# Antibody Fv variants against a bacterial XRE family transcriptional regulator

The target was a bacterial XRE family transcriptional regulator: MITELGKHLRKIRIDHGEILKNMADKLGVTSSFLSAVEIGKRNIPDGWIDNISQWYDLDQSETQALKEEAALAVTSTKINLINAGSKQRNAALIFARNFGDLSDEEAQVILNMFKGRS

The starting Fv, numbered sequentially along each chain: VH: EVQLVESGGGLVQPGGSLRLSCAASGFDDEYRAFHWVRQAPGKGLEWVASINTGSGSTYYADSVKGRFTISADTSKNTAYLQMNSLRAEDTAVYYCARESYSGGRIIPPFAYWGQGTLVTVSS VL: DIQMTQSPSSLSASVGDRVTITCRASQSINKLLAWYQQKPGKAPKLLIYSADTLQSGVPSRFSGSRSGTDFTLTISSLQPEDFATYYCQQYNNLLYTFGQGTKVEIK

Modelled complex:
């Protein structure tokens, strides 16, 4: 199933007279890799939105839309625990186990907790 | 510090072959292309060939299609240009070039250049 | 193929002059244009990419601009070390092409 990010990338290609291989080559990956990102089987690699914005001369509004669509397409994320303390490790594991059951209100509390942090 | 070093240039007869090498050092990025750009004596710059080391895709200028083959050995961070059926008009300094990659941003393909290696095709 | 037509082919100027070099693309290349400087016997050096972005370490007297398919390299106050040949190059596709070059000579 194609994601909103994937639909947007295909529209950019159509508007520029490109096929999948053309964009994949500009991004330095295979067509299969790009297709996997578009259907949500792979998270979009860091820096791709900026690269696409430069390659295709996107304005700030379209670039921001791609960033939002990319965030919604993320199916998983990793928390590196190598240097984590005992409390941080336990918090991360409990969070990961229970994340799918968070309400929108609970998710908003978490967002507020980290407001102003990158 | 990044560095590109070309080698393999020399004198060769028309119809002959040469293999050029470009050894790269100081580059940390996973998805870097290698490019060959040539310059005939007293003339301008002409792109020749590129390889994308991530995808393995290759691209050639029409003037060299079917005669030249670009390849790379990622374990050695080295690109090669196999030049067959050489002609007098292939006489040039051959430069290796690479893009720079910083902070996830695409930088133009010829950000770094080697010093070049001279290929002379003459009977 | 995207043709890059560069003008003039050569020019002479004095130290301190404002120098302008023009490059025209045969079709849209968005802002995907680079400028290079090449001194005799040396490899080319990247000056500007994305039409107007200065490469790190390049003096601020160099600037680039775009109007549609017309691109301009400007040297605001020519210095003796700016004697060189300048090339534009499009990278809108992966079949890269260069302009013919502009030789800048110091009077």
């Amino acid at each position: 199933m194609i994601t909103e990010l994937g639909k947007h990338l295909r529209k950019i290609r159509i508007d520029h007279g490109e096929i999948l291989k053309n964009m994949a080559d500009k991004l330095g990956v295979t067509s299969s890799f790009l297709s996997a990102v578009e259907i949500g089987k792979r998270n979009i690699p860091d820096g791709w939105i900026d690269n696409i914005s430069q390659w295709y001369d996107l304005d700030q509004s379209e670039t921001q839309a791609l960033k939002e669509e990319a965030a919604l397409a993320v199916t998983s994320t990793k928390i590196n625990l190598i240097n984590a303390g005992s409390k941080q490790r336990n918090a991360a594991l409990i969070f990961a186990r229970n994340f799918g059951d968070l309400s929108d209100e609970e998710a908003q509390v978490i967002l507020n907790m980290f407001k102003g942090r990158s | 510090e990044v560095q590109l070093v070309e080698s393999g240039g020399g004198l060769v007869q028309p119809g002959g072959s040469l293999r050029l090498s470009c050894a790269a050092s100081g580059f940390d990025d996973e998805y870097r292309a290698f490019h060959w750009v040539r310059q005939a004596p007293g003339k301008g710059l002409e792109w020749v060939a590129s390889i994308n080391t991530g995808s393995g895709s290759t691209y050639y200028a029409d003037s060299v299609k079917g005669r030249f083959t670009i390849s790379a050995d990622t374990s050695k961070n080295t690109a090669y240009l196999q030049m067959n059926s050489l002609r007098a008009e292939d006489t040039a300094v051959y430069y290796c070039a690479r893009e720079s990659y910083s902070g996830g941003r695409i930088i133009p393909p010829f950000a770094y250049w080697g010093q070049g290696t001279l290929v002379t095709v003459s009977s | 193929d995207i043709q890059m037509t560069q003008s003039p082919s050569s020019l002479s100027a004095s130290v301190g002059d404002r120098v302008t070099i023009t490059c025209r693309a045969s079709q849209s290349i968005n802002k995907l244009l680079a400028w290079y400087q090449q001194k005799p016997g040396k490899a080319p050096k990247l000056l500007i990419y994305s039409a107007d972005t200065l490469q790190s370490g390049v003096p601020s007297r160099f600037s680039g601009s775009r109007s549609g398919t017309d691109f301009t390299l400007t040297i605001s106050s020519l210095q003796p070390e700016d004697f060189a040949t300048y090339y534009c190059q499009q990278y809108n596709n992966l079949l890269y092409t260069f302009g013919q070059g502009t030789k800048v000579e110091i009077k």

Every structure here was predicted, and every statement about binding was computed from those structures rather than measured.

## CDR-H2, CDR-H3 and CDR-L1

Heavy-chain S55T+Y59M+Y101I came out as affinity-reducing in the prediction, relative to the starting design. The swaps added a methyl group at position 55 and replaced aromatic rings with flexible or branched hydrophobic groups at 59, also in CDR-H2, and at 101 in CDR-H3. Neither antibody docked reliably, so contacts could not explain the drop. The starting design remained the incumbent, meaning the best design so far.

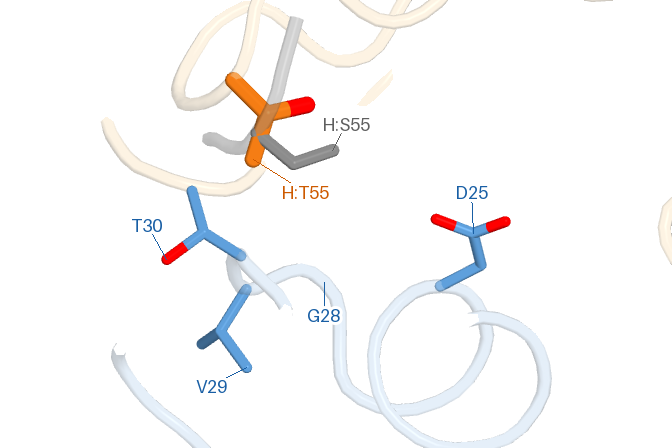
Heavy-chain S55T near target Asp25, Gly28, Val29 and Thr30, with the old side chain gray, the new one orange and target residues blue. Throughout, dashed lines are the polar contacts of just the one model drawn; the description keeps to bonds found in a majority of the models.

Heavy-chain I106S with light-chain N30K+L32I was set against the incumbent, and its predicted binding was inferior. CDR-H3 gave up a hydrophobic side chain, while CDR-L1 gained a positive charge and traded leucine for its isomer. Again there was no trustworthy binding mode to interpret, and no single swap could be blamed.

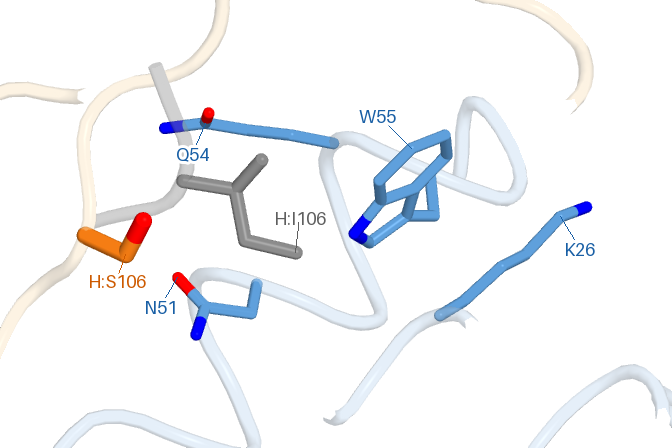
Heavy-chain I106S with target Lys26, Asn51, Gln54 and Trp55.

Predicted affinity after heavy-chain R105Y stood below the incumbent's. This replaced a long, charged CDR-H3 side chain with an aromatic one. The variant still had no settled position on the target, which left the reason unclear, and Arg105 stayed.

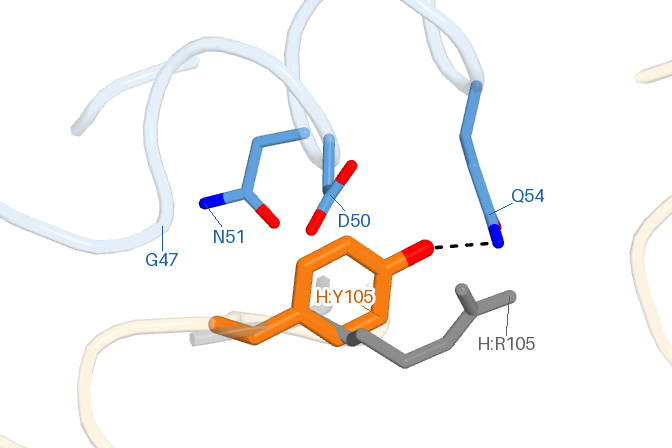
Heavy-chain R105Y with target Gly47, Asp50, Asn51 and Gln54.

## Light-chain CDR-L1 and CDR-L3

The complex with light-chain L32N was predicted to be far tighter than the incumbent's. With Leu32 in CDR-L1 the antibody had lacked a convincing pose, but now it had one, in which Asn32 hydrogen-bonded to the backbone of target Trp55 and lay against that residue.

Asparagine is close to leucine in size, but its amide can pair with an exposed backbone group, which neither leucine nor isoleucine can do. That probably helped fix the antibody in one orientation. This variant became the incumbent.

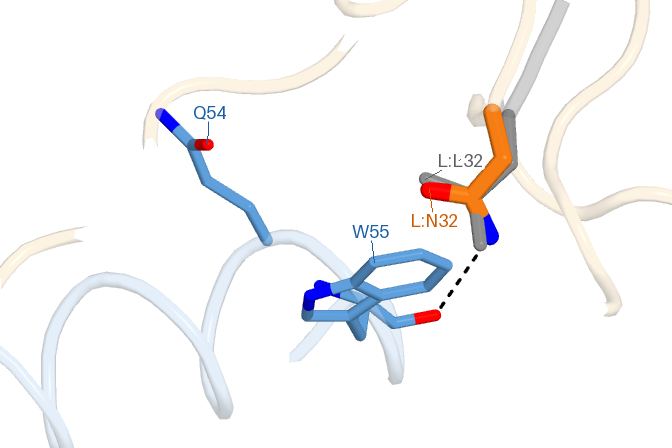
Light-chain L32N with target Gln54 and Trp55.

With light-chain Y91L, modelled binding deteriorated. Tyr91 in CDR-L3 had rested against target Trp55, whereas Leu91 made no consistent contact. Heavy-chain Pro108 also came away from Trp55, and new packing between light-chain Ser50 and target Gln54 apparently did not compensate. The likely reading was that leucine lacked the reach and flat surface that tyrosine offered the tryptophan. Tyr91 was kept.

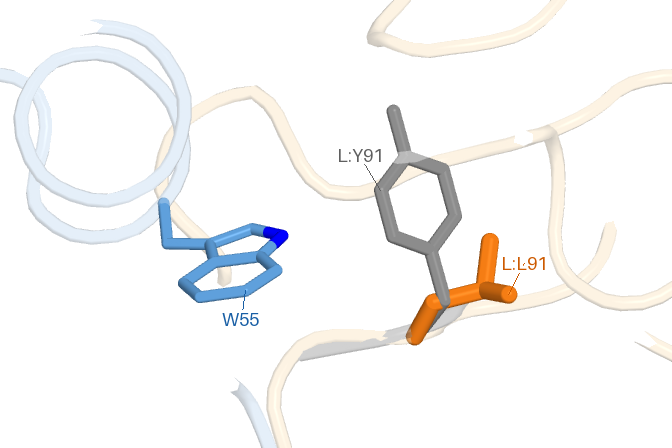
Light-chain Y91L beside target Trp55.

## CDR-H2 and the CDR3 loops

The binder bearing heavy-chain G54H performed about like the incumbent in the prediction. Gly54 in CDR-H2 had only grazed target Gly28 and Thr30, while His54 sat against Val29 in the same target loop. Meanwhile, heavy-chain Ser57 lost its hydrogen bond to target Lys21, and heavy-chain Arg105 left target Gly47. There seemed to be room for a ring here, but the gain and losses may have cancelled. The swap was not adopted.

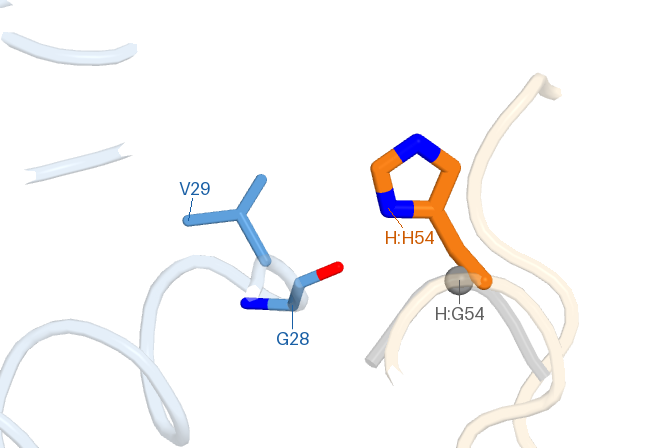
Heavy-chain G54H with target Gly28 and Val29.

Light-chain N92K was computed to be roughly affinity-neutral. Asn92 in CDR-L3 had hydrogen-bonded to target Lys26 through its own backbone, and Lys92 did the same. A main-chain bond can survive a change of side chain, which probably explained the tolerance. Light-chain Asn30 lost its bond to the target Trp55 backbone at no evident cost, and the incumbent stayed.

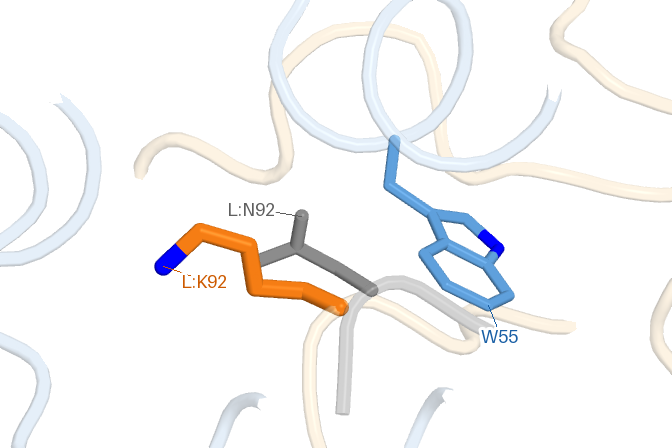
Light-chain N92K with target Trp55.

When heavy-chain I106L was set against the incumbent, its predicted binding was essentially indistinguishable. Ile106 in CDR-H3 had packed against target Leu27 and used its backbone to hydrogen-bond to target Asn51. Leu106 kept the bond but lost the packing, and heavy-chain Arg105 again parted from target Gly47. The exact shape of this hydrophobic side chain seemed to matter little while the main chain stayed engaged. Ile106 was retained.

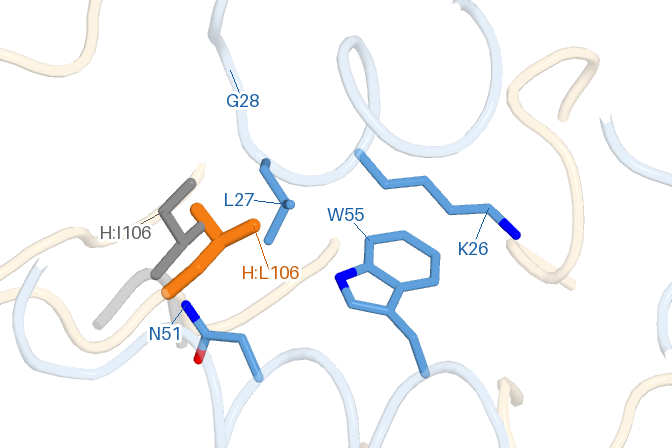
Heavy-chain I106L with target Lys26, Leu27, Gly28, Asn51 and Trp55.

Modelled affinity after heavy-chain G54S+S57L with light-chain N32L fell far below the incumbent's, and the antibody no longer docked convincingly. Heavy-chain Gly54 had made only glancing contact, but Ser57 had hydrogen-bonded to target Lys21 and Asp25, and light-chain Asn32 to the target Trp55 backbone. Leucine side chains could supply none of those bonds.

Undoing L32N was the obvious suspect, given what that swap had done alone, although the heavy-chain swaps may have contributed. None of these changes was carried forward.

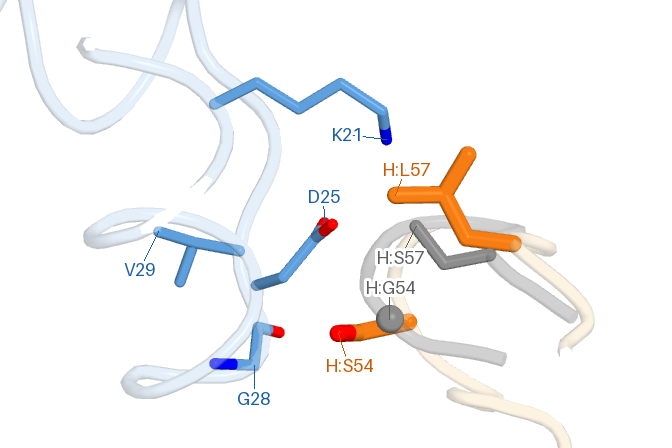
Heavy-chain S57L and G54S, laid onto the earlier design's pose, with target Lys21, Asp25, Gly28 and Val29.

## Facing target Asp25, Gly28 and Asp57

The complex with heavy-chain N52I was expected to be tighter than the incumbent's. Asn52 in CDR-H2 had lain against target Gly28 without a hydrogen bond. Ile52 kept that contact and extended it to target Asp25, although heavy-chain Pro108 lost touch with target Trp55.

Glycine leaves a flat stretch of backbone exposed, and a nonpolar side chain can cover it without burying an unpaired amide of its own. That plausibly accounted for the gain, and this variant became the incumbent.

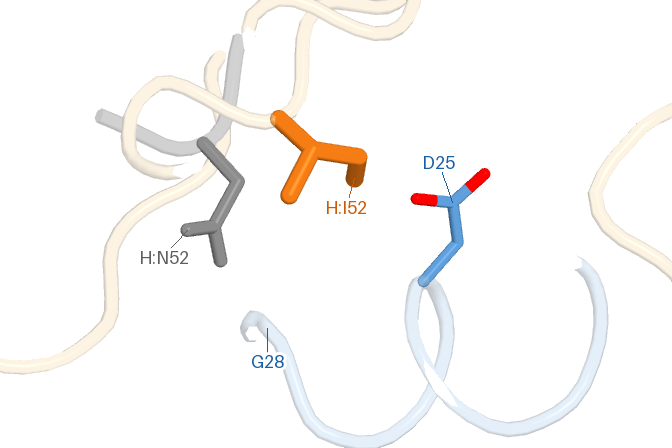
Heavy-chain N52I with target Asp25 and Gly28.

With heavy-chain Y31E+G54A and light-chain K31R, predicted binding improved. Light-chain Lys31 in CDR-L1 had packed against target Gln54, and Arg31 kept that contact while adding a salt bridge to target Asp57. Heavy-chain Ala54 settled against target Val29, where glycine had merely brushed Thr30. In CDR-H1, heavy-chain Tyr31 had covered target Leu27 and Gly28, whereas Glu31 found no lasting partner, though neighboring Arg32 picked up contact with Gly28.

Arginine's broad guanidinium group suits a carboxylate, so the salt bridge was an attractive explanation. No variant isolated it, however, and Y31E could have been helpful, neutral or a cost. All three swaps passed into the new incumbent.

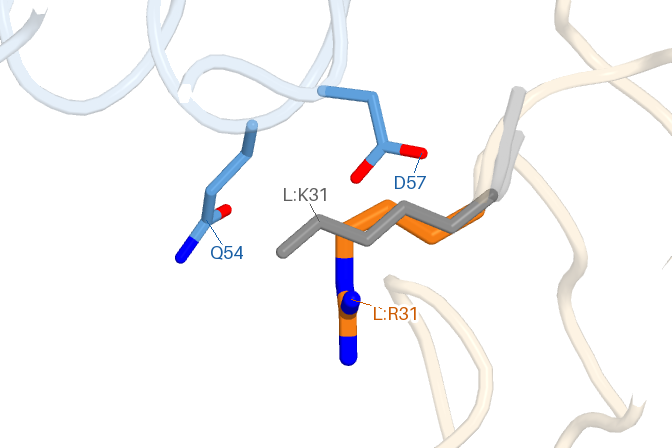
Light-chain K31R with target Gln54 and Asp57.

The binder bearing heavy-chain I52V was predicted to perform much like the incumbent. Val52 lay against target Asp25 and Gly28 just as Ile52 had. Both are nonpolar and beta-branched, so isoleucine's extra carbon appeared dispensable. With no clear gain, Ile52 stayed.

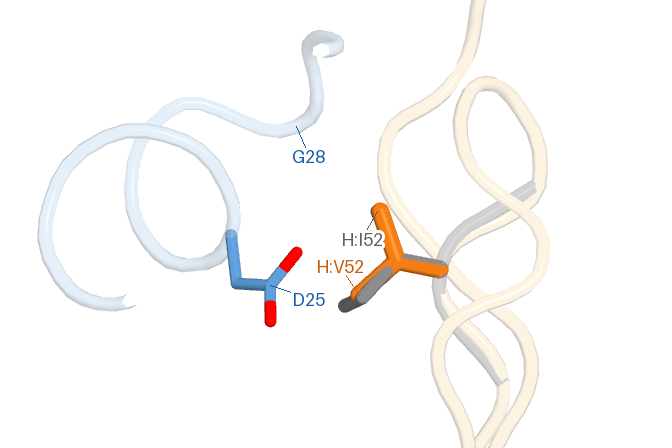
Heavy-chain I52V with target Asp25 and Gly28.

## CDR-H3, CDR-H1 and neighboring loops

Heavy-chain G103M registered as about affinity-neutral in the model. Gly103 in CDR-H3 had only skimmed target Asp46 and Gly47, and Met103 made no persistent contact at all. The position probably lay at the edge of the interface, where added hydrophobic bulk had nothing to cover. The incumbent was unchanged.

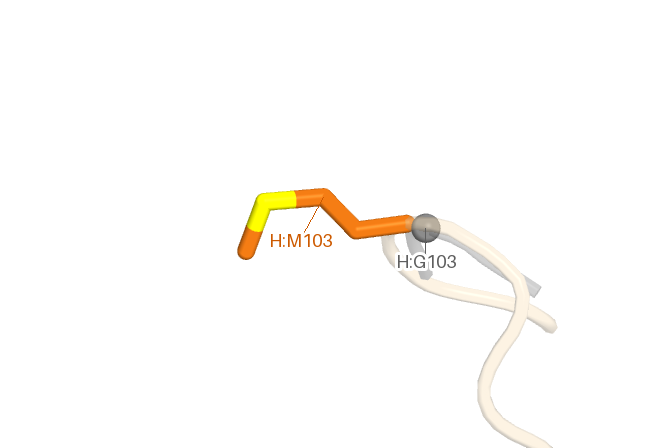
Heavy-chain G103M, with no target residue close enough to be drawn.

Heavy-chain R32S+I106N with light-chain N92D was compared with the incumbent, and its computed binding was far inferior, with no dependable pose. Heavy-chain Arg32 had hydrogen-bonded to the target Lys26 backbone and lain along Lys26 and Gly28. Heavy-chain Ile106 had contacted target Leu27 and Trp55 as well as bonding to Asn51, and light-chain Asn92 had made its backbone bond to Lys26.

Serine presumably lacked arginine's reach, asparagine put a polar group against a hydrophobic patch, and aspartate added a negative charge. Their separate effects could not be untangled, and the variant was dropped.

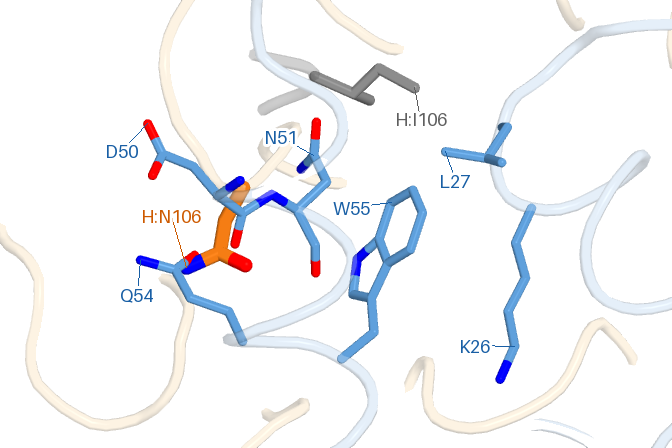
Heavy-chain I106N, laid onto the earlier design's pose, with target Lys26, Leu27, Asp50, Asn51, Gln54 and Trp55.

Predicted affinity after heavy-chain R32G stood far below the incumbent's. Arginine's hydrogen bond and packing at target Lys26 vanished, and Gly32 only just reached target Gly28. The losses spread along the heavy chain: Ser55 no longer bonded to target Asp25, Arg105 left Asp50, and Ile106 left Trp55. New packing of light-chain Arg31 against target Asp57 did not make up for them.

Arg32 therefore seemed to brace the neighboring loops as well as gripping the target itself. Losing it might have been enough to explain the previous variant too. It was kept.

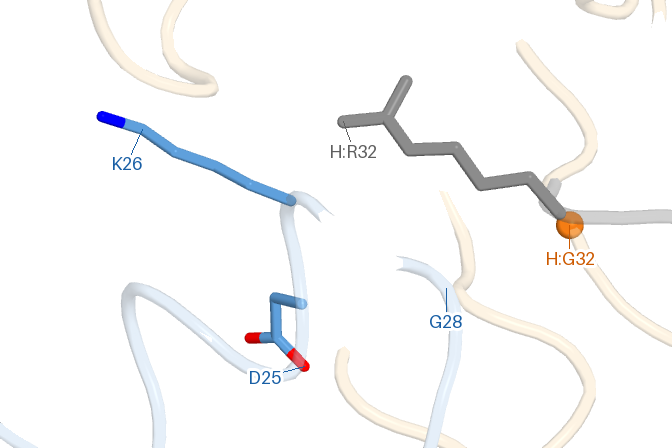
Heavy-chain R32G with target Asp25, Lys26 and Gly28.

The complex with heavy-chain I52D was predicted to be far looser than the incumbent's, and no credible pose remained. Ile52 had sat against target Asp25 and Gly28, so aspartate would have placed a partly buried carboxylate beside another one. Repulsion and the cost of shedding water fitted the whole series at this position: isoleucine and valine did best, neutral asparagine was tolerated, and its charged counterpart was not. The swap was discarded.

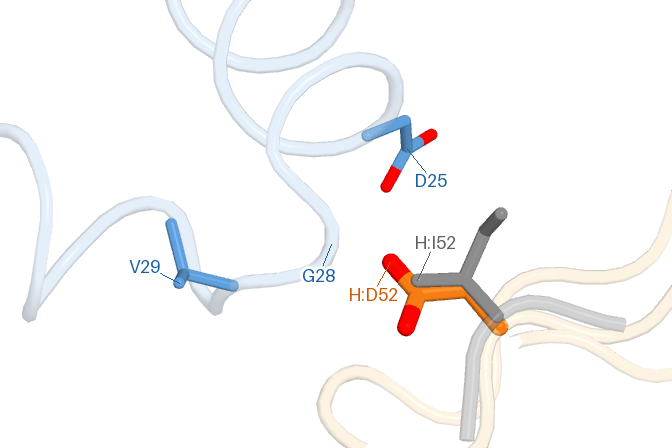
Heavy-chain I52D, laid onto the earlier design's pose, with target Asp25, Gly28 and Val29.

## The interface as a whole

The best design carried heavy-chain Y31E+N52I+G54A and light-chain K31R+L32N. It had a confidently modelled interface and was predicted to bind far better than the starting Fv.

Its sequence: VH: EVQLVESGGGLVQPGGSLRLSCAASGFDDEERAFHWVRQAPGKGLEWVASIITASGSTYYADSVKGRFTISADTSKNTAYLQMNSLRAEDTAVYYCARESYSGGRIIPPFAYWGQGTLVTVSS VL: DIQMTQSPSSLSASVGDRVTITCRASQSINRNLAWYQQKPGKAPKLLIYSADTLQSGVPSRFSGSRSGTDFTLTISSLQPEDFATYYCQQYNNLLYTFGQGTKVEIK

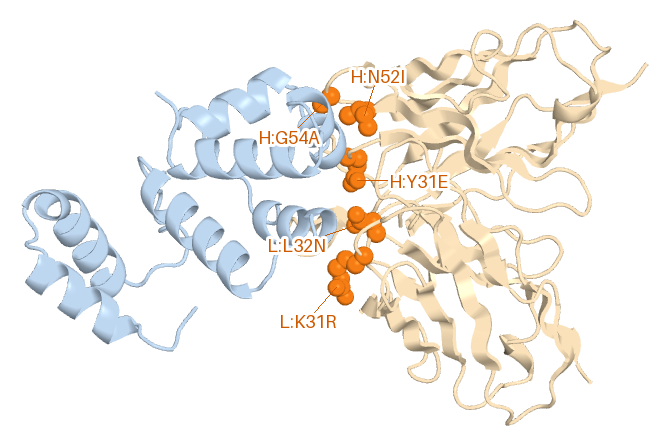
The whole final complex, with the target pale blue, the binder pale orange and side chains that differ from the start shown as orange spheres.

Around target Gln54, Trp55 and Asp57, the predictions favored a mostly polar light-chain surface. The clearest preference was for asparagine at light-chain 32, bonding to the Trp55 backbone. Tyrosine was preferred to leucine at light-chain 91, although it was not among the final design's steady contacts. Light-chain Arg31 and framework Arg66 both formed salt bridges with Asp57, but neither was tested alone.

Along target Lys21 to Thr30, the predictions favored a long arginine at heavy-chain 32, reaching the Lys26 backbone, and isoleucine or valine at heavy-chain 52, over Asp25 and Gly28. The hydroxyls of heavy-chain Ser55, Ser57 and Tyr59 bonded to Asp25, with Ser57 and Tyr59 also reaching Lys21. Heavy-chain 106 accepted isoleucine or leucine, while polar replacements appeared only in poorer combined variants.

Heavy-chain 54 and 103 and light-chain 92 each tolerated a larger side chain without predicted benefit. The changes to avoid, according to the predictions, were a return to leucine at light-chain 32, loss of the ring at light-chain 91, stripping the side chain from heavy-chain Arg32, and a negative charge at heavy-chain 52 next to target Asp25.